The target, an endonuclease/exonuclease/phosphatase domain-containing protein from Pleosporaceae (possibly one domain of it): MIENLKVLQVNLNKSIQATESTLQLATELKVNIIAIQEPWIAPSSSNSYEAPRLIAHQSFYQIFPKAGPNLRPRALFYISRSLTAEVSQLEEIADPDAIAITI

The starting design, a 91-residue minibinder: MATILFVPGNLLIMLDEDGNMGINPNAEEGIVEFPVKLVPKGKKKKKKKRKKKEKKMLKILLKKLKKAKKSGKYDPKALDKVIKILKKAVQ

Folding the sequences together gives this model.
Amino acid sequence: MIENLKVLQVNLNKSIQATESTLQLATELKVNIIAIQEPWIAPSSSNSYEAPRLIAHQSFYQIFPKAGPNLRPRALFYISRSLTAEVSQLEEIADPDAIAITI
Amino acid sequence: MATILFVPGNLLIMLDEDGNMGINPNAEEGIVEFPVKLVPKGKKKKKKKRKKKEKKMLKILLKKLKKAKKSGKYDPKALDKVIKILKKAVQ
Repeated sequence: MIENLKVLQVNLNKSIQATESTLQLATELKVNIIAIQEPWIAPSSSNSYEAPRLIAHQSFYQIFPKAGPNLRPRALFYISRSLTAEVSQLEEIADPDAIAITI
Repeated sequence: MATILFVPGNLLIMLDEDGNMGINPNAEEGIVEFPVKLVPKGKKKKKKKRKKKEKKMLKILLKKLKKAKKSGKYDPKALDKVIKILKKAVQ
């Protein structure tokens, strides 16, 4: 099945407001993938291997570079939950500022 | 199936199974549309075959990005970073 993937590319400059506006716009425009530079990430309380605390949205889930201690990704994807295709992350891309998926 | 790569310098790169590559150049924000043959969600079958195809697509992408660098249309520093990452990924 061939579809036109809509990918929204933005730099959010670590802004909560920009993130929320972008997620709302992406929902309204039925965007499949949001490619984000400089996402907002909530502060972490300690040295841990926990996933980055990102802004959640009911219409999207997130894929981000593989975590190490104190991971602060500079690039990530939000993926529409309405997308019916299988999405996988290419872990061979082992750079903290790069992210790759197949869809 | 398509490979979507997002890298330093706000460079979005897409490659489909037929070898069609799209590059959304530096720092340009907005919506890009890319036609792709989607793989339906399924249970855990053909993971090994999918992994082989993914690696093949990374090798094709590396070759095409080297050509794109020679074209002079893109920031060579950004492409050099991507090429370095891809060389490691396909080893």

The site consists largely of strands. The binder's first strand pairs with target residues 99 to 103, another runs beside target residues 5 to 9, and two helices cover the region around target Leu90 and Ile93. All structures and binding effects here are computed, and none has been measured. Each mutant is made from the working design, the best so far, and compared with it. Residues belong to the binder unless marked as the target's.

Ile4 rests against target Phe77, Leu5 against target Ile93 and Ala100, and Leu58 against target Leu90. Any binding penalty from Ile4→Ser/Leu5→Val/Leu58→Arg?

Result: Yes, a large predicted penalty. Ser4 keeps its backbone hydrogen bond but leaves target Phe77, and Val5 hardly reaches the target. Arg58 gains a salt bridge to target Glu92, which apparently cannot repay the lost hydrophobic contact.

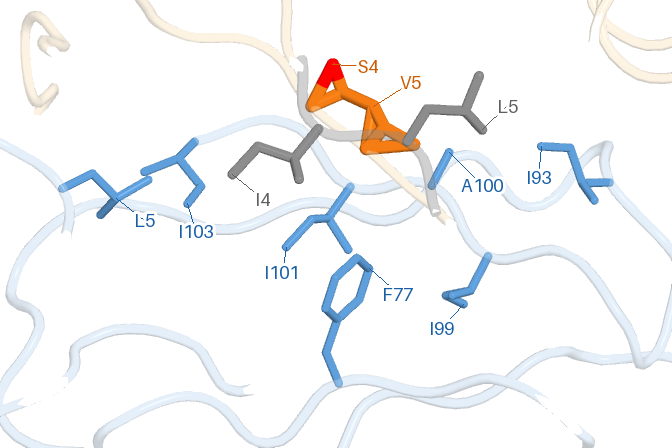
Ile4→Ser/Leu5→Val near target Phe77, Ile93 and Ala100, with old side chains gray, new ones orange and target residues blue. The close-ups each come from a single predicted structure, whose polar contacts are dashed; only those that persist from model to model count as bonds in the text.

Leu86, in the second helix, only grazes target Ile93. Leu86→Phe would impair recognition of the target. True?

Result: True, predicted recognition is badly impaired. The ring does settle against target Ile93, but Phe6 loses its side-chain contact with target Ile99. The added bulk may disturb the first strand's fit, though the contact changes look small for such a loss.

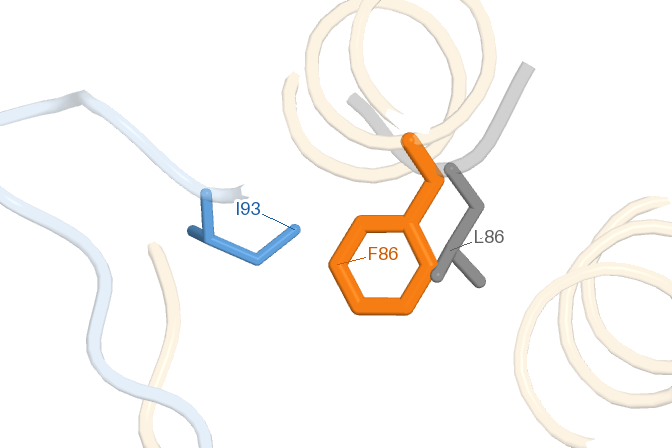
Leu86→Phe beside target Ile93.

Thr3, in the first strand, makes only glancing contact with target Leu90, Ile101 and Thr102. With Thr3→Leu, is binding tightened or loosened?

Result: Tightened, by the prediction. Leu3 lies against target Leu90 and Thr102, probably because a longer, nonpolar side chain fills space that threonine leaves open. Glu54 gives up a hydrogen bond to target Ser88, yet this mutant becomes the working design.

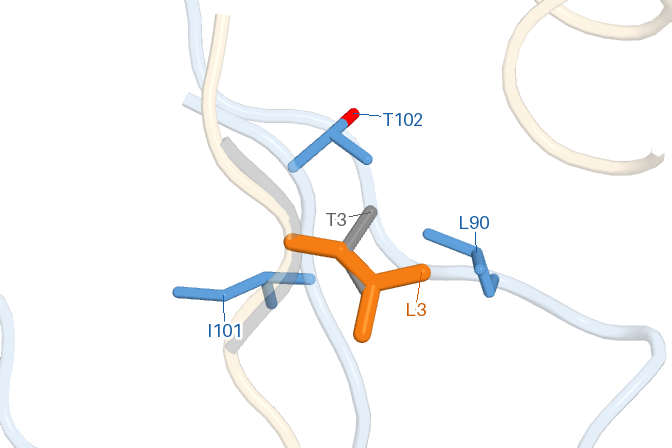
Thr3→Leu with target Leu90, Ile101 and Thr102.

Next door, Ile4 now touches both target Phe77 and Ile101. Does Ile4→Thr carry a binding penalty?

Result: Yes, a penalty is predicted. Thr4 retains the backbone pairing and still meets target Phe77, but loses side-chain contact with target Ile101. Both amino acids are branched and suit strands, so the likely difference is isoleucine's larger hydrophobic surface.

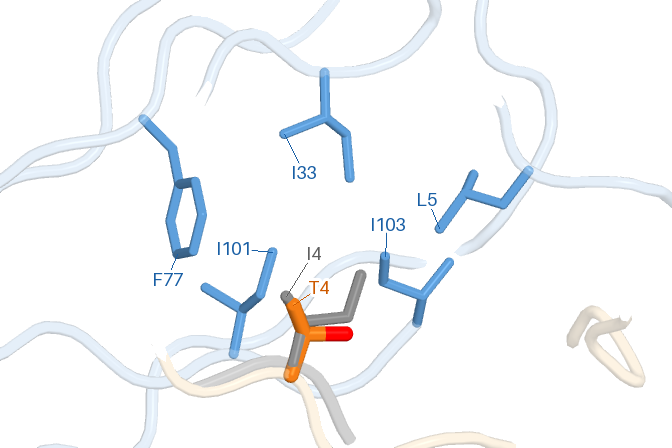
Ile4→Thr among target Leu5, Phe77 and Ile101.

Glu29, in the fourth strand, lies along target Gln9, Val10 and Asn11, hydrogen bonding to the backbone of the last. Is it true that Glu29→Thr would impair recognition?

Result: Not true; predicted recognition stays about steady. Thr29 merely brushes the target, which suggests that the glutamate's contacts contribute little. The working design keeps Glu29.

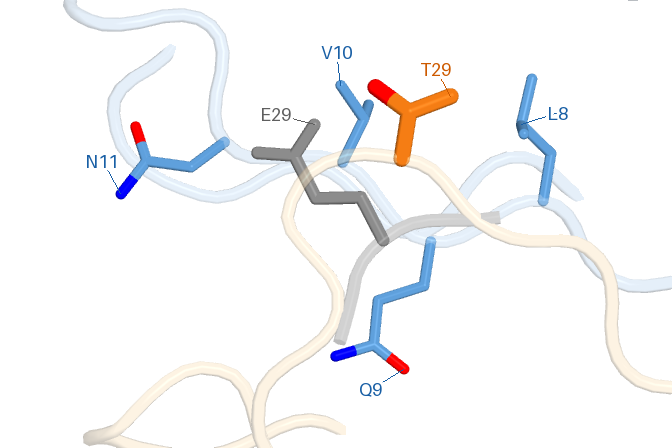
Glu29→Thr alongside target Gln9, Val10 and Asn11.

Ala2 and Val32 pair through their backbones with target Ile103 and Val7, respectively, while the loop residue Leu38 touches target Glu3 and Ala85. Does Ala2→Pro/Val32→Phe/Leu38→Ile tighten or loosen binding?

Result: Greatly loosened, in the model. Those contacts survive and Phe32 reaches target Gln9, but Val39 loses its backbone bond to target Glu86. Proline may strain the strand, though the contacts do not clearly explain the drop.

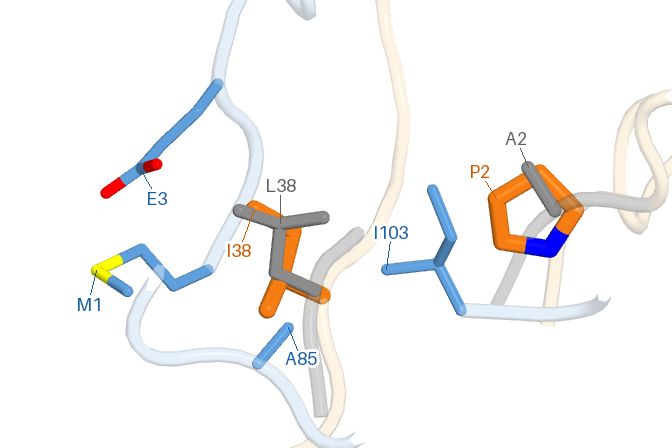
Ala2→Pro/Leu38→Ile near target Glu3, Ala85 and Ile103.

Glu33 leans on target Lys6, and Leu38 on target Glu3 and Ala85. From the first helix, Arg50 hydrogen bonds to target Glu86 and Thr102. Any penalty from Glu33→Ala/Leu38→Phe/Arg50→Asn?

Result: Yes, computed binding weakens. Phe38 adds contact with target Ile103, but Ala33 leaves target Lys6 and Asn50 finds no lasting partner. Leu3 loses contact with target Thr102, and Glu54 its hydrogen bond there. The two shortened side chains plausibly cost more than the ring gains.

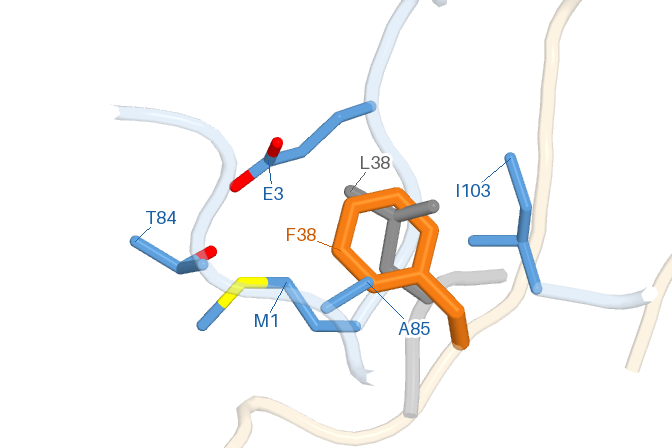
Leu38→Phe with target Glu3, Ala85 and Ile103.

Glu29 bonds to the backbone of target Asn11. In the loop beyond its strand, Val36 touches target Leu5 and Val39 pairs with target Glu86. Glu29→Gln/Val36→Phe/Val39→Lys would impair recognition. True?

Result: Not true; modelled recognition hardly moves. Gln29 preserves the bond, while Phe36 leaves target Leu5 and Lys39 disengages. New hydrogen bonds from Asn26 to target Gln9 and Glu33 to target Asn4 may compensate. None of these replacements is kept.

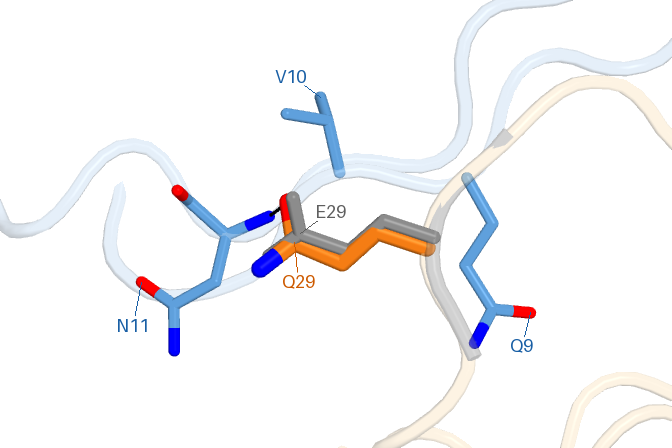
Glu29→Gln beside target Gln9, Val10 and Asn11.

Pro8, in the loop after the first strand, sits against target Asp97. Asn10 contacts target Gln9 and Gln37, and Gly30 pairs with target Gln9. With Pro8→Ser/Asn10→Ala/Gly30→Thr, is binding tightened or loosened?

Result: Tightened, as computed. Ser8 hydrogen bonds to the backbones of target Arg74 and Asp97. Ala10 lets go, Thr30 keeps its pairing, and Glu28 gains a backbone bond to target Asn11. Serine offers a backbone NH and a hydroxyl that proline lacks, which may help, but no replacement can claim the credit alone. All three join the working design.

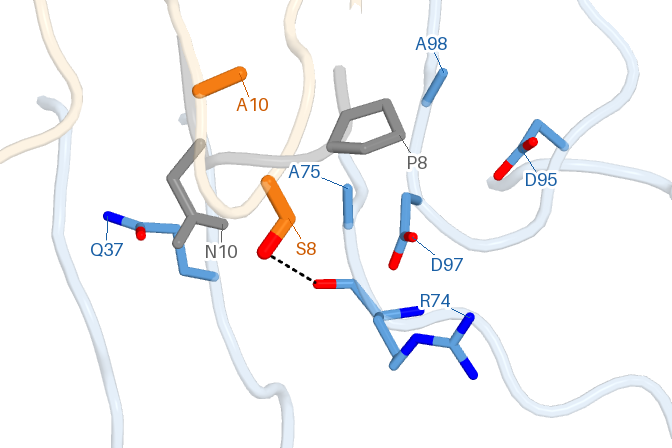
Pro8→Ser/Asn10→Ala near target Gln37, Arg74 and Asp97.

Leu38 now nestles against target Ala85 and Ile103. Is there a binding cost to Leu38→Glu?

Result: None is predicted, and no bonus either. Glu38 withdraws from this nonpolar pair and just skims target Met1, Ile2 and Thr84. The loop contact seems dispensable, and the working design stands.

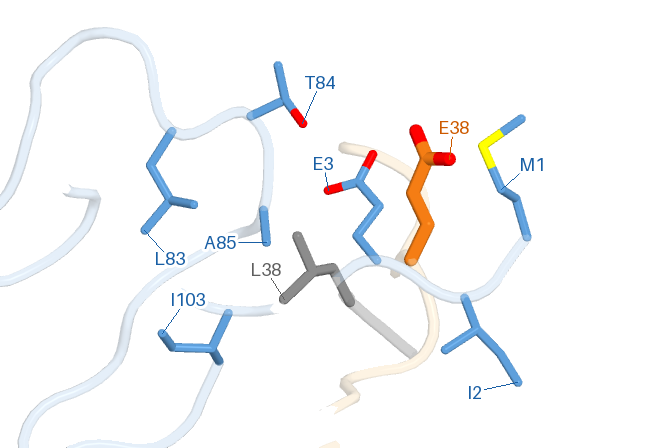
Leu38→Glu near target Met1, Ala85 and Ile103.

Ser8 bonds to target Arg74 and Asp97, and Val32 pairs with target Val7. Glu54, in the first helix, touches target Leu90 and hydrogen bonds to target Ser88 and Thr102. Ser8→Ala/Val32→Ala/Glu54→Ser would impair recognition. True?

Result: True, recognition is expected to suffer. Both alanines keep their backbone pairing, but the bond to target Arg74 goes, and Ser54 retains only target Leu90. Serine is probably too short for the glutamate's hydrogen bonds, though its share of the loss is uncertain.

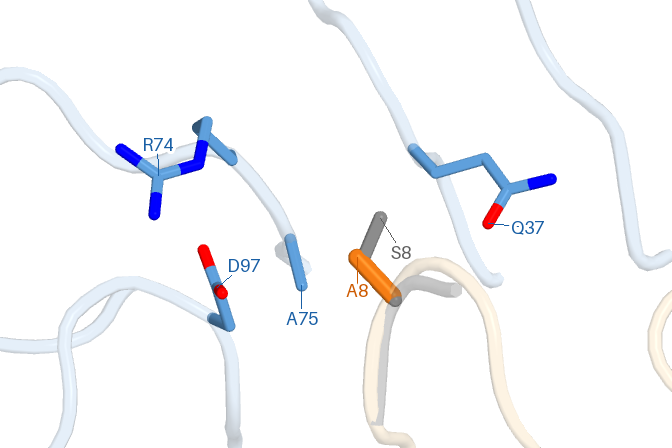
Ser8→Ala with target Arg74 and Asp97.

Thr30 pairs with target Gln9. On the second helix, Ile85 meets target Ile93, Asp95 and Ala98, and Ala89 meets target Glu92. Is binding tighter or looser with Thr30→His/Ile85→Thr/Ala89→Lys?

Result: Much looser, by the prediction. His30 stays paired and Lys89 forms a salt bridge with target Glu92. However, Thr85 leaves target Asp95 and Ala98, and Leu5 parts from target Ile93. A charge pair may be a poor trade for that close fit.

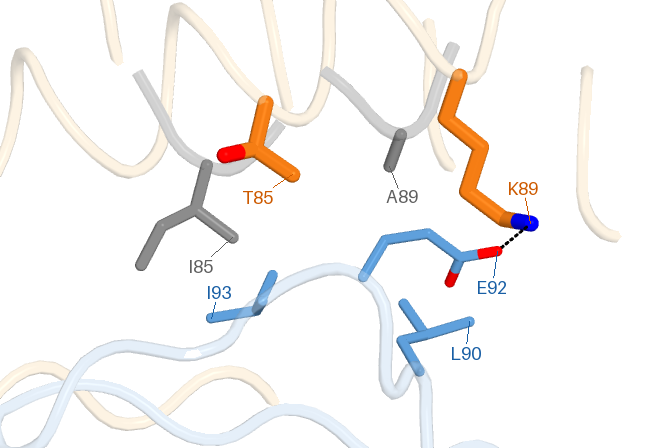
Ile85→Thr/Ala89→Lys near target Glu92 and Ile93, with the old binder laid onto the new pose.

In the loops, Ser8 holds target Arg74 and Asp97, Lys37 grazes target Met1, and Leu38 touches target Ala85 and Ile103. Any penalty from Ser8→Trp/Lys37→Arg/Leu38→Ala?

Result: Neither penalty nor bonus is computed. Trp8 keeps the backbone bond to target Asp97 and spreads over target Gln37, Glu38 and Arg74. Arg37 reaches target Ile2, while Ala38 leaves target Ile103 and Lys81 loses its salt bridge to target Asp97. Gains and losses may cancel, and nothing is carried forward.

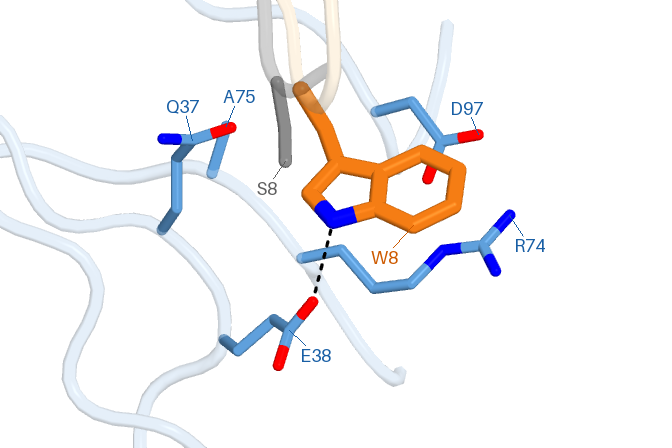
Ser8→Trp among target Gln37, Glu38, Arg74 and Asp97.

Phe6, in the first strand, occupies a pocket that includes target Ala35, Ala75, Phe77 and Ile99. Lys51 bonds to the backbone of target Gln89, and Glu54 to target Ser88 and Thr102. Would Phe6→Leu/Lys51→Asn/Glu54→Asp impair recognition?

Result: Yes, severely, in the model. Leu6 touches only target Ala100, losing both the pocket and the backbone bond to target Ile99. The shorter helix residues lose their hydrogen bonds too, so the damage probably has several sources.

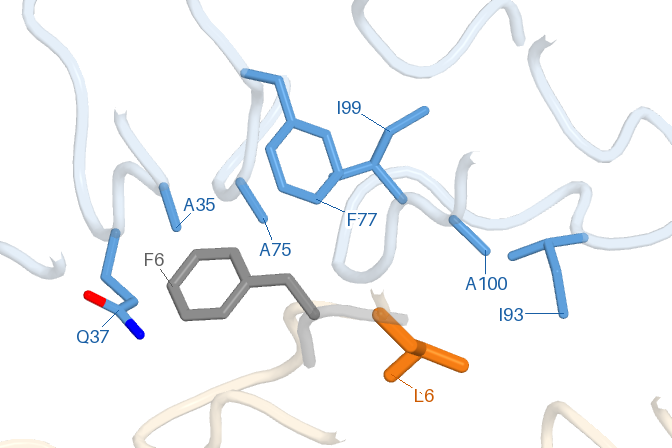
Phe6→Leu with target Ala35, Phe77, Ile99 and Ala100.

Phe6 fills that pocket, Arg50 bonds to target Glu86 and Thr102, and Leu58 covers target Leu90. With Phe6→Met/Arg50→Lys/Leu58→Asp, is binding tightened or loosened?

Result: Sharply loosened, as modelled. Met6 keeps most pocket contacts, although a flexible chain may fill the space less well than a ring. Lys50 bonds only to target Ser88, and Asp58 trades hydrophobic contact for likely repulsion by target Glu92. Any of the three could contribute.

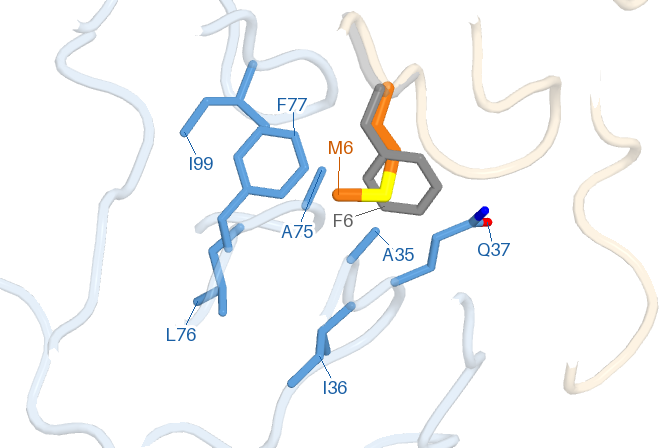
Phe6→Met among target Ala35, Ala75, Phe77 and Ile99.

Val7 lightly brushes target Asp97 and Ala98, Glu54 bridges target Ser88 and Thr102, and Ala89 touches target Glu92. Does Val7→Thr/Glu54→Asp/Ala89→Phe cost any binding?

Result: Yes, the predicted cost is large. Thr7 remains marginal, and Asp54, one carbon shorter, misses both hydrogen bonds. Phe89 reaches target Ile93 while Leu5 loses it. The missing bonds and a displaced first strand are plausible causes.

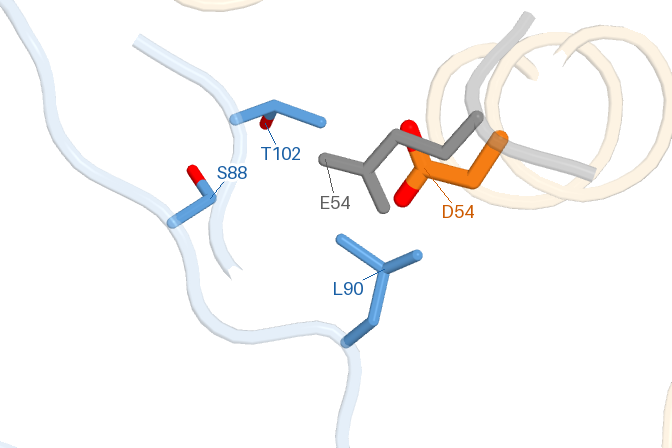
Glu54→Asp beside target Ser88, Leu90 and Thr102.

Met1 rests on target Thr102, Thr30 pairs with target Gln9, and the loop residue Lys41 lies against target Thr84 and Ala85. Met1→Arg/Thr30→Val/Lys41→Pro would impair recognition. True?

Result: Not true; computed recognition is about the same. All those contacts persist. Arg1 adds a salt bridge to target Glu86, perhaps offsetting Arg50's lost bonds to the target backbone. The working design is unchanged.

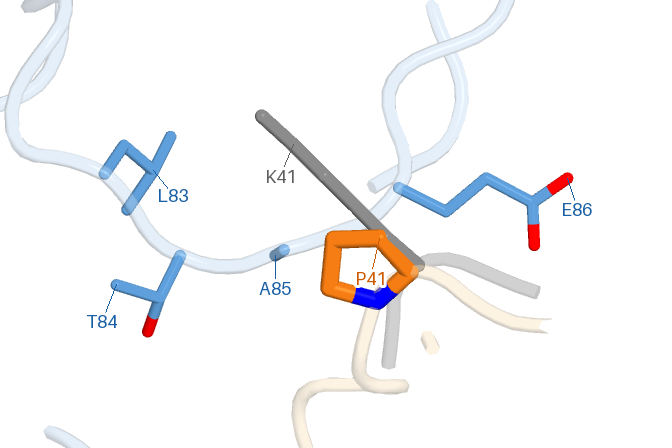
Lys41→Pro beside target Thr84 and Ala85.

Phe6 both fills its pocket and pairs with the backbone of target Ile99. Does Phe6→Ser alone tighten or loosen binding?

Result: Predicted binding is far looser. Ser6 keeps the backbone bond, but its side chain meets only target Phe77, and Ile4 and Leu5 shed contacts as well. Strand pairing apparently cannot substitute for a filled hydrophobic pocket.

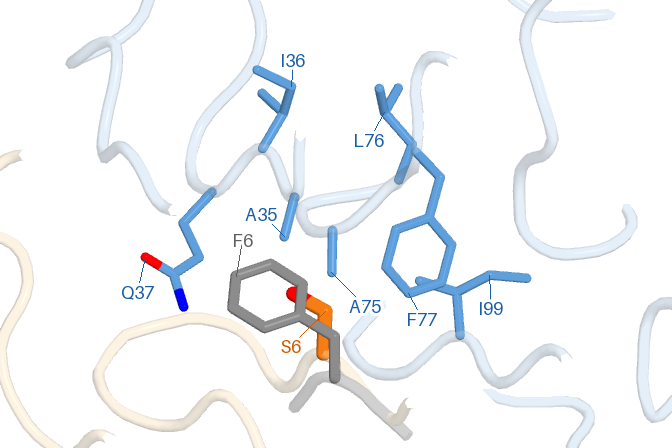
Phe6→Ser with target Ala35, Ala75, Phe77 and Ile99.

The best design overall carries Thr3→Leu/Pro8→Ser/Asn10→Ala/Gly30→Thr. It is predicted to bind far better than the starting design, with a confidently modelled interface.

Its sequence: MALILFVSGALLIMLDEDGNMGINPNAEETIVEFPVKLVPKGKKKKKKKRKKKEKKMLKILLKKLKKAKKSGKYDPKALDKVIKILKKAVQ

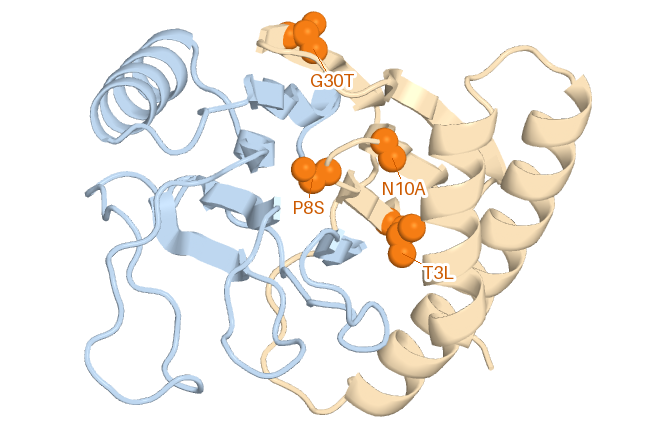
The final complex, target pale blue and binder pale orange, with side chains that differ from the start as orange spheres.

What does this target want from a binder? The predictions favor backbone pairing along both target strands, supported by hydrophobic side chains on the binder's first strand. The clearest evidence is for leucine at 3 against target Leu90 and Thr102, isoleucine at 4 against target Phe77 and Ile101, and phenylalanine at 6 in the pocket.

Less certainly, because the replacements come in groups, they favor leucines at 5 and 58, isoleucine at 85, a residue at 8 whose backbone can bond to target Asp97, and the long polar side chains of Arg50 and Glu54 near target Ser88 and Thr102. Positions 29 and 38 tolerate quite different chemistry. The predictions argue against small or polar residues at 4 and 6, phenylalanine at 86 and, more tentatively, shortening residue 54, placing an acid at 58 or giving up hydrophobic contact for a salt bridge to target Glu92.